Mutating a nanobody against a DUF3168 domain-containing protein

Target, a DUF3168 domain-containing protein from uncultured Megasphaera sp. (possibly one domain of it): MEPRSIPLNEIQRALYELLSHGLVGIPVYDRIPGGKEKMPYIWLGDFSGEPVTDTKGILLHRVRQVLDVWSDQPGKKEISRILGEIVYLTTYGRLPLQGYTQIGNTRIASYETMPEVYPNGTGAYHGRLVMEYMVTEEENR

Starting nanobody (VHH): QVQLQESGGGLVQAGGSLRLSCAVSGIPVSILFLYWYRQAPGKQRELVAIIRPLGSTYYADSAKGRFTISRDNTKNTVYLQMDNLKPEDTAVYYCNALQGGVTYWGQGTQVTVSS

Modelled complex:
Amino acid sequence: MEPRSIPLNEIQRALYELLSHGLVGIPVYDRIPGGKEKMPYIWLGDFSGEPVTDTKGILLHRVRQVLDVWSDQPGKKEISRILGEIVYLTTYGRLPLQGYTQIGNTRIASYETMPEVYPNGTGAYHGRLVMEYMVTEEENR
Amino acid sequence: QVQLQESGGGLVQAGGSLRLSCAVSGIPVSILFLYWYRQAPGKQRELVAIIRPLGSTYYADSAKGRFTISRDNTKNTVYLQMDNLKPEDTAVYYCNALQGGVTYWGQGTQVTVSS
Repeated sequence: MEPRSIPLNEIQRALYELLSHGLVGIPVYDRIPGGKEKMPYIWLGDFSGEPVTDTKGILLHRVRQVLDVWSDQPGKKEISRILGEIVYLTTYGRLPLQGYTQIGNTRIASYETMPEVYPNGTGAYHGRLVMEYMVTEEENR
Repeated sequence: QVQLQESGGGLVQAGGSLRLSCAVSGIPVSILFLYWYRQAPGKQRELVAIIRPLGSTYYADSAKGRFTISRDNTKNTVYLQMDNLKPEDTAVYYCNALQGGVTYWGQGTQVTVSS
């Protein structure tokens, strides 16, 4: 079965709304950051998808969505809290999608933090969270 | 079945205090994003405060320094402590919960602050 559409824009739309609602006070960007953003913030980063077929021949899309989180606090407490709140927000429910249905729960494929140290001795923490969605296309009617 | 039930509203003089409660059934408050909203007559509903699963909070500018959101995981209840109340705080206050992409609302409790 061949895909009729790809779910990437719809997943990003629904996730943007969810993150913005759950993490009020932390900007969420769905565009490449320009470098002037006030930390902390969340960027809906890279995503990719592949069509797969289940054992009954039903078309599924496996989508991986990267979230990049930035914190300018001197330690890992803030970045770890934001990543953890995102996990709570995304794994205890399913995204309301137009034209697609999420199958199963969001899977957290990986998470990490990396420090960035600037020449003036200040720094930031970069958090990266990779989430996996399985969705099926809804039939008309 | 998830249900939210607010209580603790009423009439209070300016400068007074009230504590609102929202009893949640059907799901632990420890995994929920929990909100207080309010809506005054003729105005749009506005966010007042948030408490998140890991304990972080957010307050609207109108609430900062006067209102405190908290929760009790053993009683499965979220609270809004409102101090130094002003007539402009008069509104129906709503408890709201978010689990993934699904939201749940209580019926609201009236708070009236007399001058």

The site combined helical target residues (L18, H21, G22, R81, G84, E85, Y88 and L89) with loop residues (L23 to G25 and Y92 to L95). Numbering runs sequentially along each chain and follows no antibody scheme. All structures and outcomes described here were computed, and none was measured in an experiment. Each round applied a mutation to the parent, meaning the best design so far.

Round 1. G100F placed an aromatic ring in the nanobody's CDR3, where the glycine had formed a backbone-to-backbone hydrogen bond with target Y92. The predicted effect was strongly negative. No reliable binding pose emerged, perhaps because this close approach left no room for a ring, or because the loop needed glycine's flexibility.

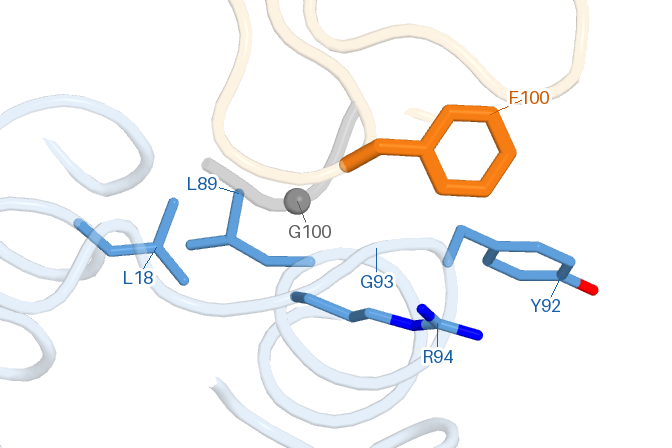
G100F near target L18, L89 and Y92, with the old side chain gray, the new one orange and target residues blue. Each close-up shows one of several predicted models, with close polar atoms joined by dashes; some don't hold up in repeat predictions, and the text doesn't count them.

Round 2. I31H changed a CDR1 isoleucine that rested against target Y88 and Y92. The variant scored below the parent. Histidine only grazed Y92 and no longer packed against Y88, suggesting that its flat, polar ring suited these tyrosines less well than a branched hydrocarbon did.

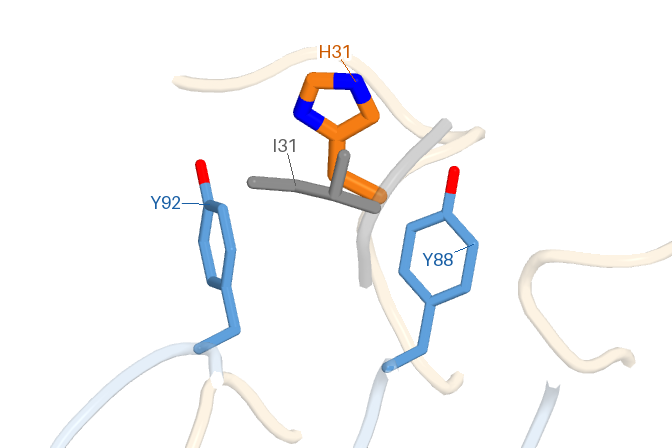
I31H with target Y88 and Y92.

Round 3. L98A shortened a CDR3 leucine that touched target L18, H21 and L89. This design was predicted to bind worse. Alanine made no lasting contact with the target, and nanobody I31 also lost its contact with Y92. A methyl group was probably too short to reach this largely hydrophobic patch.

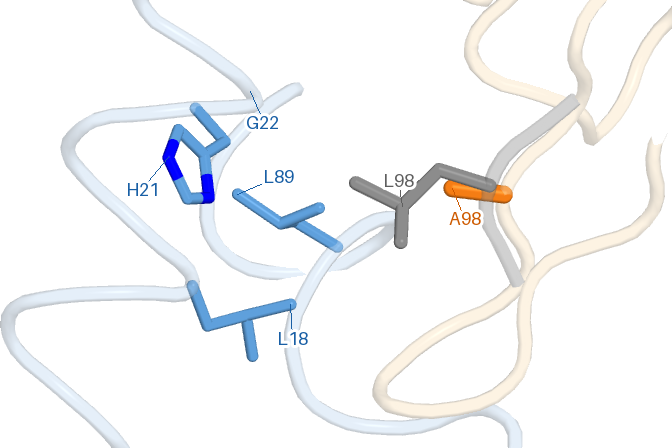
L98A with target L18, H21, G22 and L89.

Round 4. G100Y exchanged the glycine whose backbone bonded to target Y92 for tyrosine. It scored far below the parent, and the complex could not be modelled with confidence. Since phenylalanine had behaved alike, the likely obstacle was the bulk or the loss of backbone freedom, neither of which a hydroxyl would remedy.

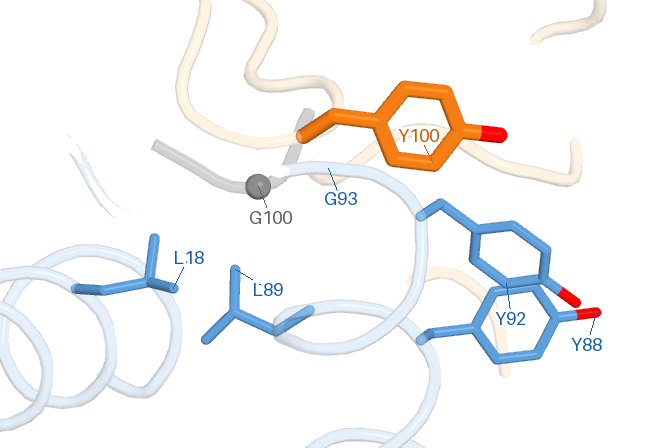
G100Y near target L18, Y88, L89, Y92 and G93.

Round 5. L54Q altered a CDR2 leucine that lay against target G84, E85 and Y88 and hydrogen-bonded to E85 through its backbone. Binding was predicted to be much worse, with no dependable pose. Glycine leaves an exposed patch on a helix that a neighboring leucine can cover, and a polar amide was probably a poor substitute over G84.

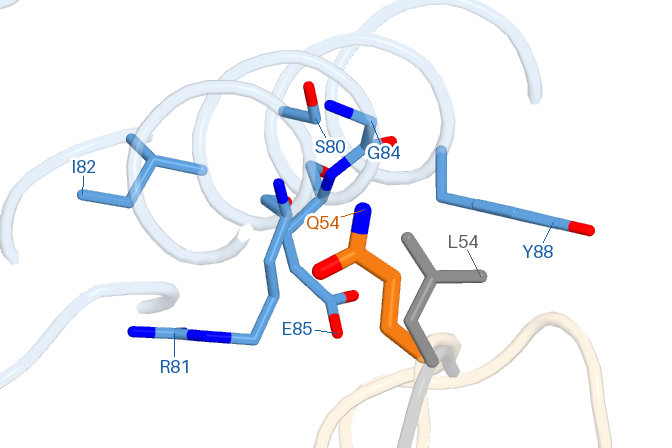
L54Q laid onto the parent's pose, with target R81, G84, E85 and Y88.

Round 6. S30F enlarged a CDR1 serine that only brushed target Y88. The predicted effect was negative. Phenylalanine stayed just as marginal to the interface, so the contacts did not explain the decline.

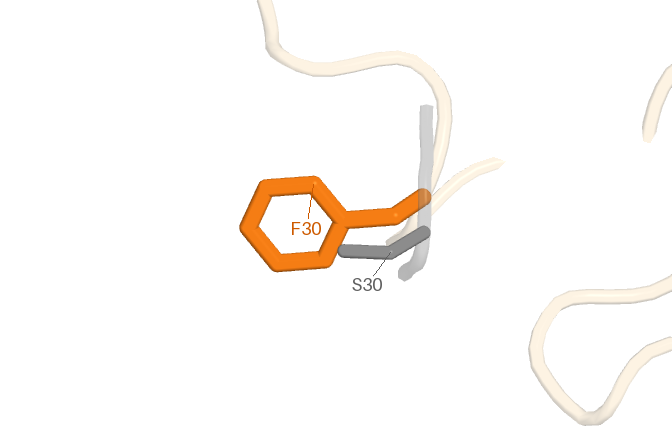
S30F, with no target residue near enough to be drawn.

Round 7. R52Y replaced a CDR2 arginine that hydrogen-bonded to the backbone of target G22 and V24 and packed against L23 and E85, while sitting near the like charge of R81. The variant scored far below the parent and had no trustworthy pose. Arginine's guanidinium group can donate hydrogen bonds to several backbone carbonyls at once, an arrangement that tyrosine presumably could not reproduce.

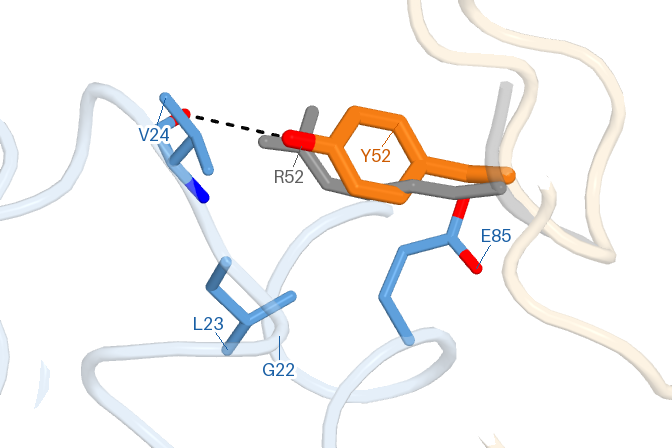
R52Y with target G22, L23, V24 and E85.

Round 8. R52K kept the positive charge but changed the group that had bonded to the backbone of target G22 and V24. The design was predicted to bind worse. Lysine packed against E85 and formed a salt bridge with it, but those backbone bonds were gone. Nearby, nanobody F33 shifted from target G22 to L23, while nanobody Y35 left H21 and bonded to the G22 backbone. Charge apparently helped, given the milder decline than with tyrosine, but could not replace arginine's geometry.

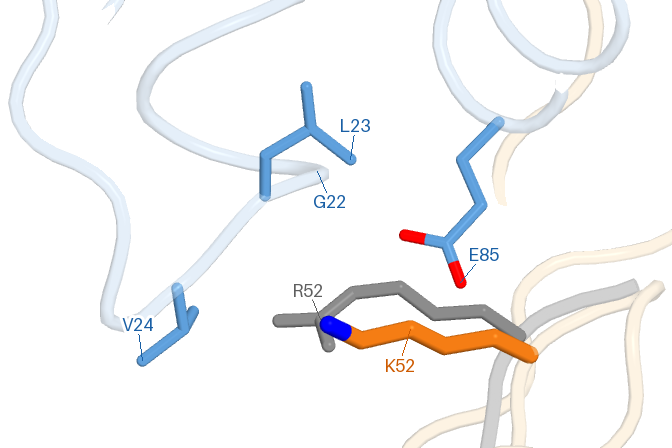
R52K with target G22, L23, V24 and E85.

Round 9. P53Y substituted tyrosine for the CDR2 proline that leaned on target Y88. The predicted effect was strongly negative, and the binding pose became uncertain. Proline restrains the backbone and may have held its neighbors R52 and L54 in position, although crowding by the larger ring was also possible.

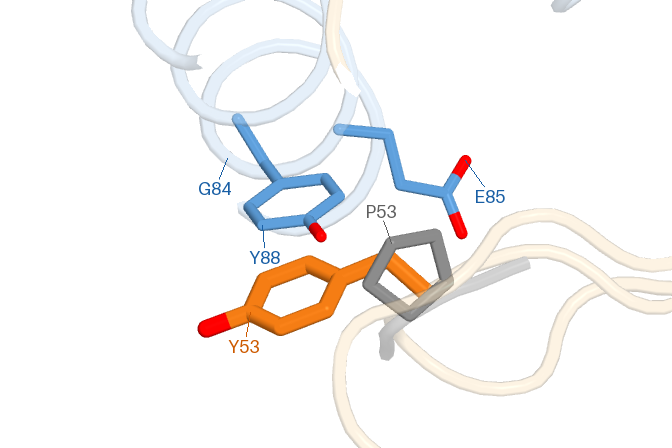
P53Y with target G84, E85 and Y88.

Round 10. G101V added a side chain to a CDR3 glycine that made only glancing contact with target L18, R94 and P96. The variant scored above the parent and took its place. Valine packed against L18, G93, R94 and L95, and its backbone hydrogen-bonded to that of Y92. Nanobody V102 gained contact with Y92, while I31 lost Y92 and L98 lost L18. A compact side chain probably filled vacant space and helped seat CDR3 along the target loop.

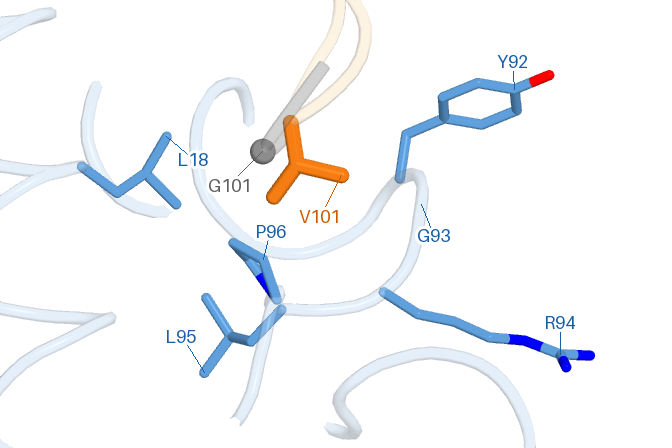
G101V with target L18 and the loop from Y92 to P96.

Round 11. L98W enlarged the leucine that, in the parent carrying G101V, touched target L89. Binding was predicted to be much worse. Tryptophan reached L18, H21 and G22 as well as L89, but other nanobody contacts disappeared: I31 with Y88, F33 with E85 and L54 with R81. The large ring may have levered CDR1 and CDR2 away from the helix. Together with L98A, this pointed to a preference for medium size.

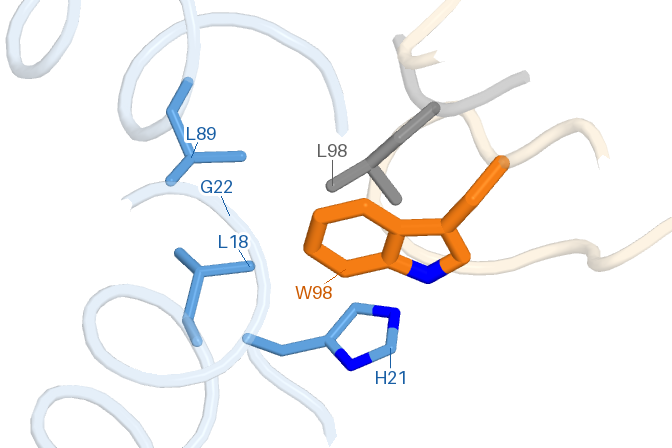
L98W with target L18, H21, G22 and L89.

Round 12. F33K put lysine in place of the CDR1 phenylalanine that contacted target G22, E85, Y88 and L89. It scored far below the parent, without a convincing pose. Although acidic E85 was nearby, the change likely removed central hydrophobic packing and demanded the costly burial of a charge.

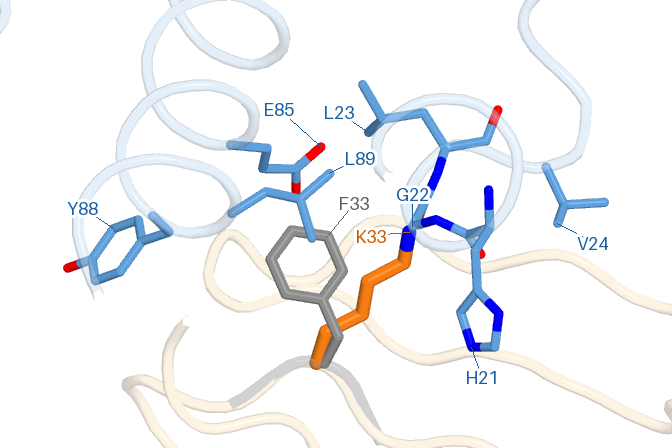
F33K laid onto the parent's pose, with target G22, E85, Y88 and L89.

Round 13. V102T swapped a methyl for a hydroxyl on the CDR3 valine that rested on target Y92. The predicted effect was about neutral, and the parent was retained. Threonine barely reached Y92, which suggested that this packing contributed little.

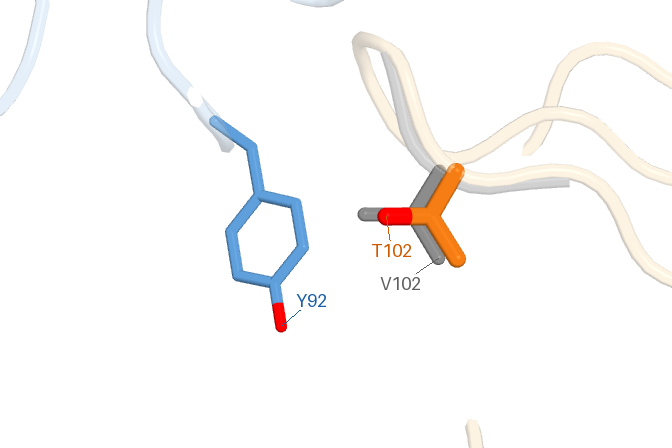
V102T with target Y92.

Round 14. V101S exchanged the valine that packed against target L18, G93, R94 and L95, and bonded to the Y92 backbone, for a smaller, polar residue. The variant scored about level with the parent, so valine stayed. Serine gave up the packing but kept the Y92 bond and added a hydrogen bond to the backbone of R94. The polar gain seemed to offset the lost packing.

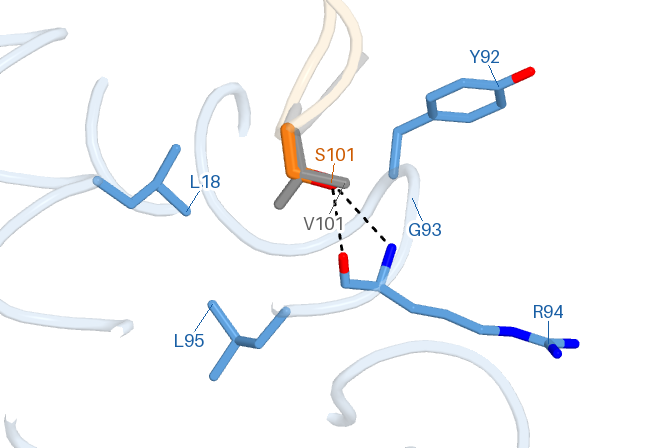
V101S with target L18, Y92, G93, R94 and L95.

Round 15. V101F introduced an aromatic ring where valine lay between target L18 and the loop from Y92 to L95. This design was predicted to bind worse. Phenylalanine touched L18, L95 and P96, but the backbone bond with Y92 vanished, as did the packing of nanobody V102 against Y92. The ring was probably too large to let CDR3 lie close to the loop.

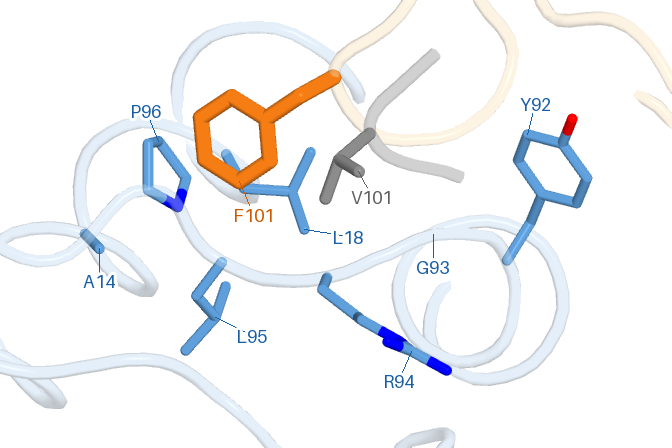
V101F with target L18 and the loop from Y92 to P96.

Round 16. V101T gave a hydroxyl to the branched residue that packed against target L18, G93, R94 and L95 and bonded to the Y92 backbone. The predicted effect was positive, and the mutation was kept. Threonine packed against L18, R94 and L95, preserved the Y92 bond and hydrogen-bonded to the R94 backbone. It appeared to combine most of valine's packing with serine's polar contact.

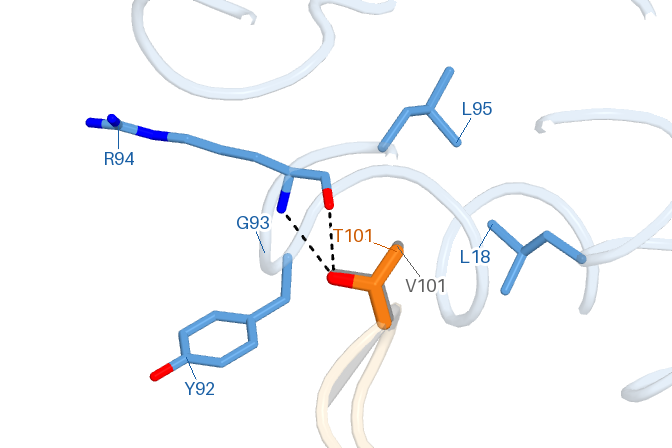
V101T with target L18, Y92, G93, R94 and L95.

The best design overall differed from the start only by G101T, reached through valine. It scored far above the starting nanobody, and its interface was predicted with confidence.

Final nanobody: QVQLQESGGGLVQAGGSLRLSCAVSGIPVSILFLYWYRQAPGKQRELVAIIRPLGSTYYADSAKGRFTISRDNTKNTVYLQMDNLKPEDTAVYYCNALQGTVTYWGQGTQVTVSS

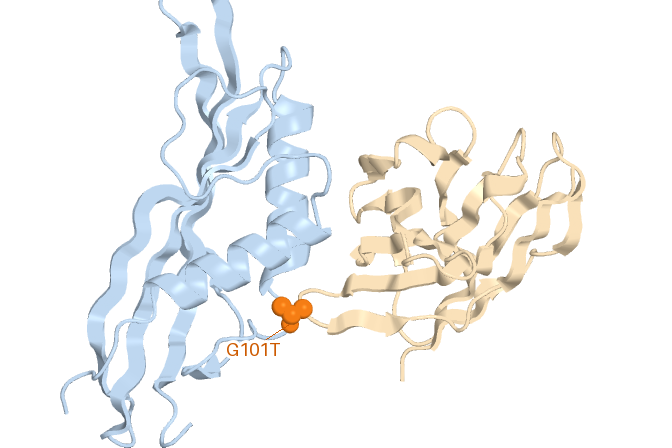
The final complex, with the target pale blue, the nanobody pale orange and the changed side chain as orange spheres.

Against this target, the predictions favored hydrophobic side chains matched to the helical surface: nanobody F33 against G22, E85, Y88 and L89, L54 over G84, I31 against Y88, and the medium-sized L98 against L89. They also favored arginine at nanobody position 52 to bond with the backbone of target G22 and V24, proline at 53 and glycine at 100. At 101, the preferred residue was small, branched and hydroxyl-bearing, able to pack against target L18 and L95 while bonding to the loop backbone. Nanobody Y35, L47, I50, S56, Y58 and Q99 also touched the target but were never varied, and position 102 accepted valine or threonine.

The predictions argued against the polar or charged replacements tried at nanobody positions 31, 33 and 54, against shrinking L98 or trading R52 for lysine, and against new aromatic rings at 30, 52, 53, 98, 100 and 101. Added contacts were favored where they left the backbone hydrogen bonds and most of the surrounding packing intact.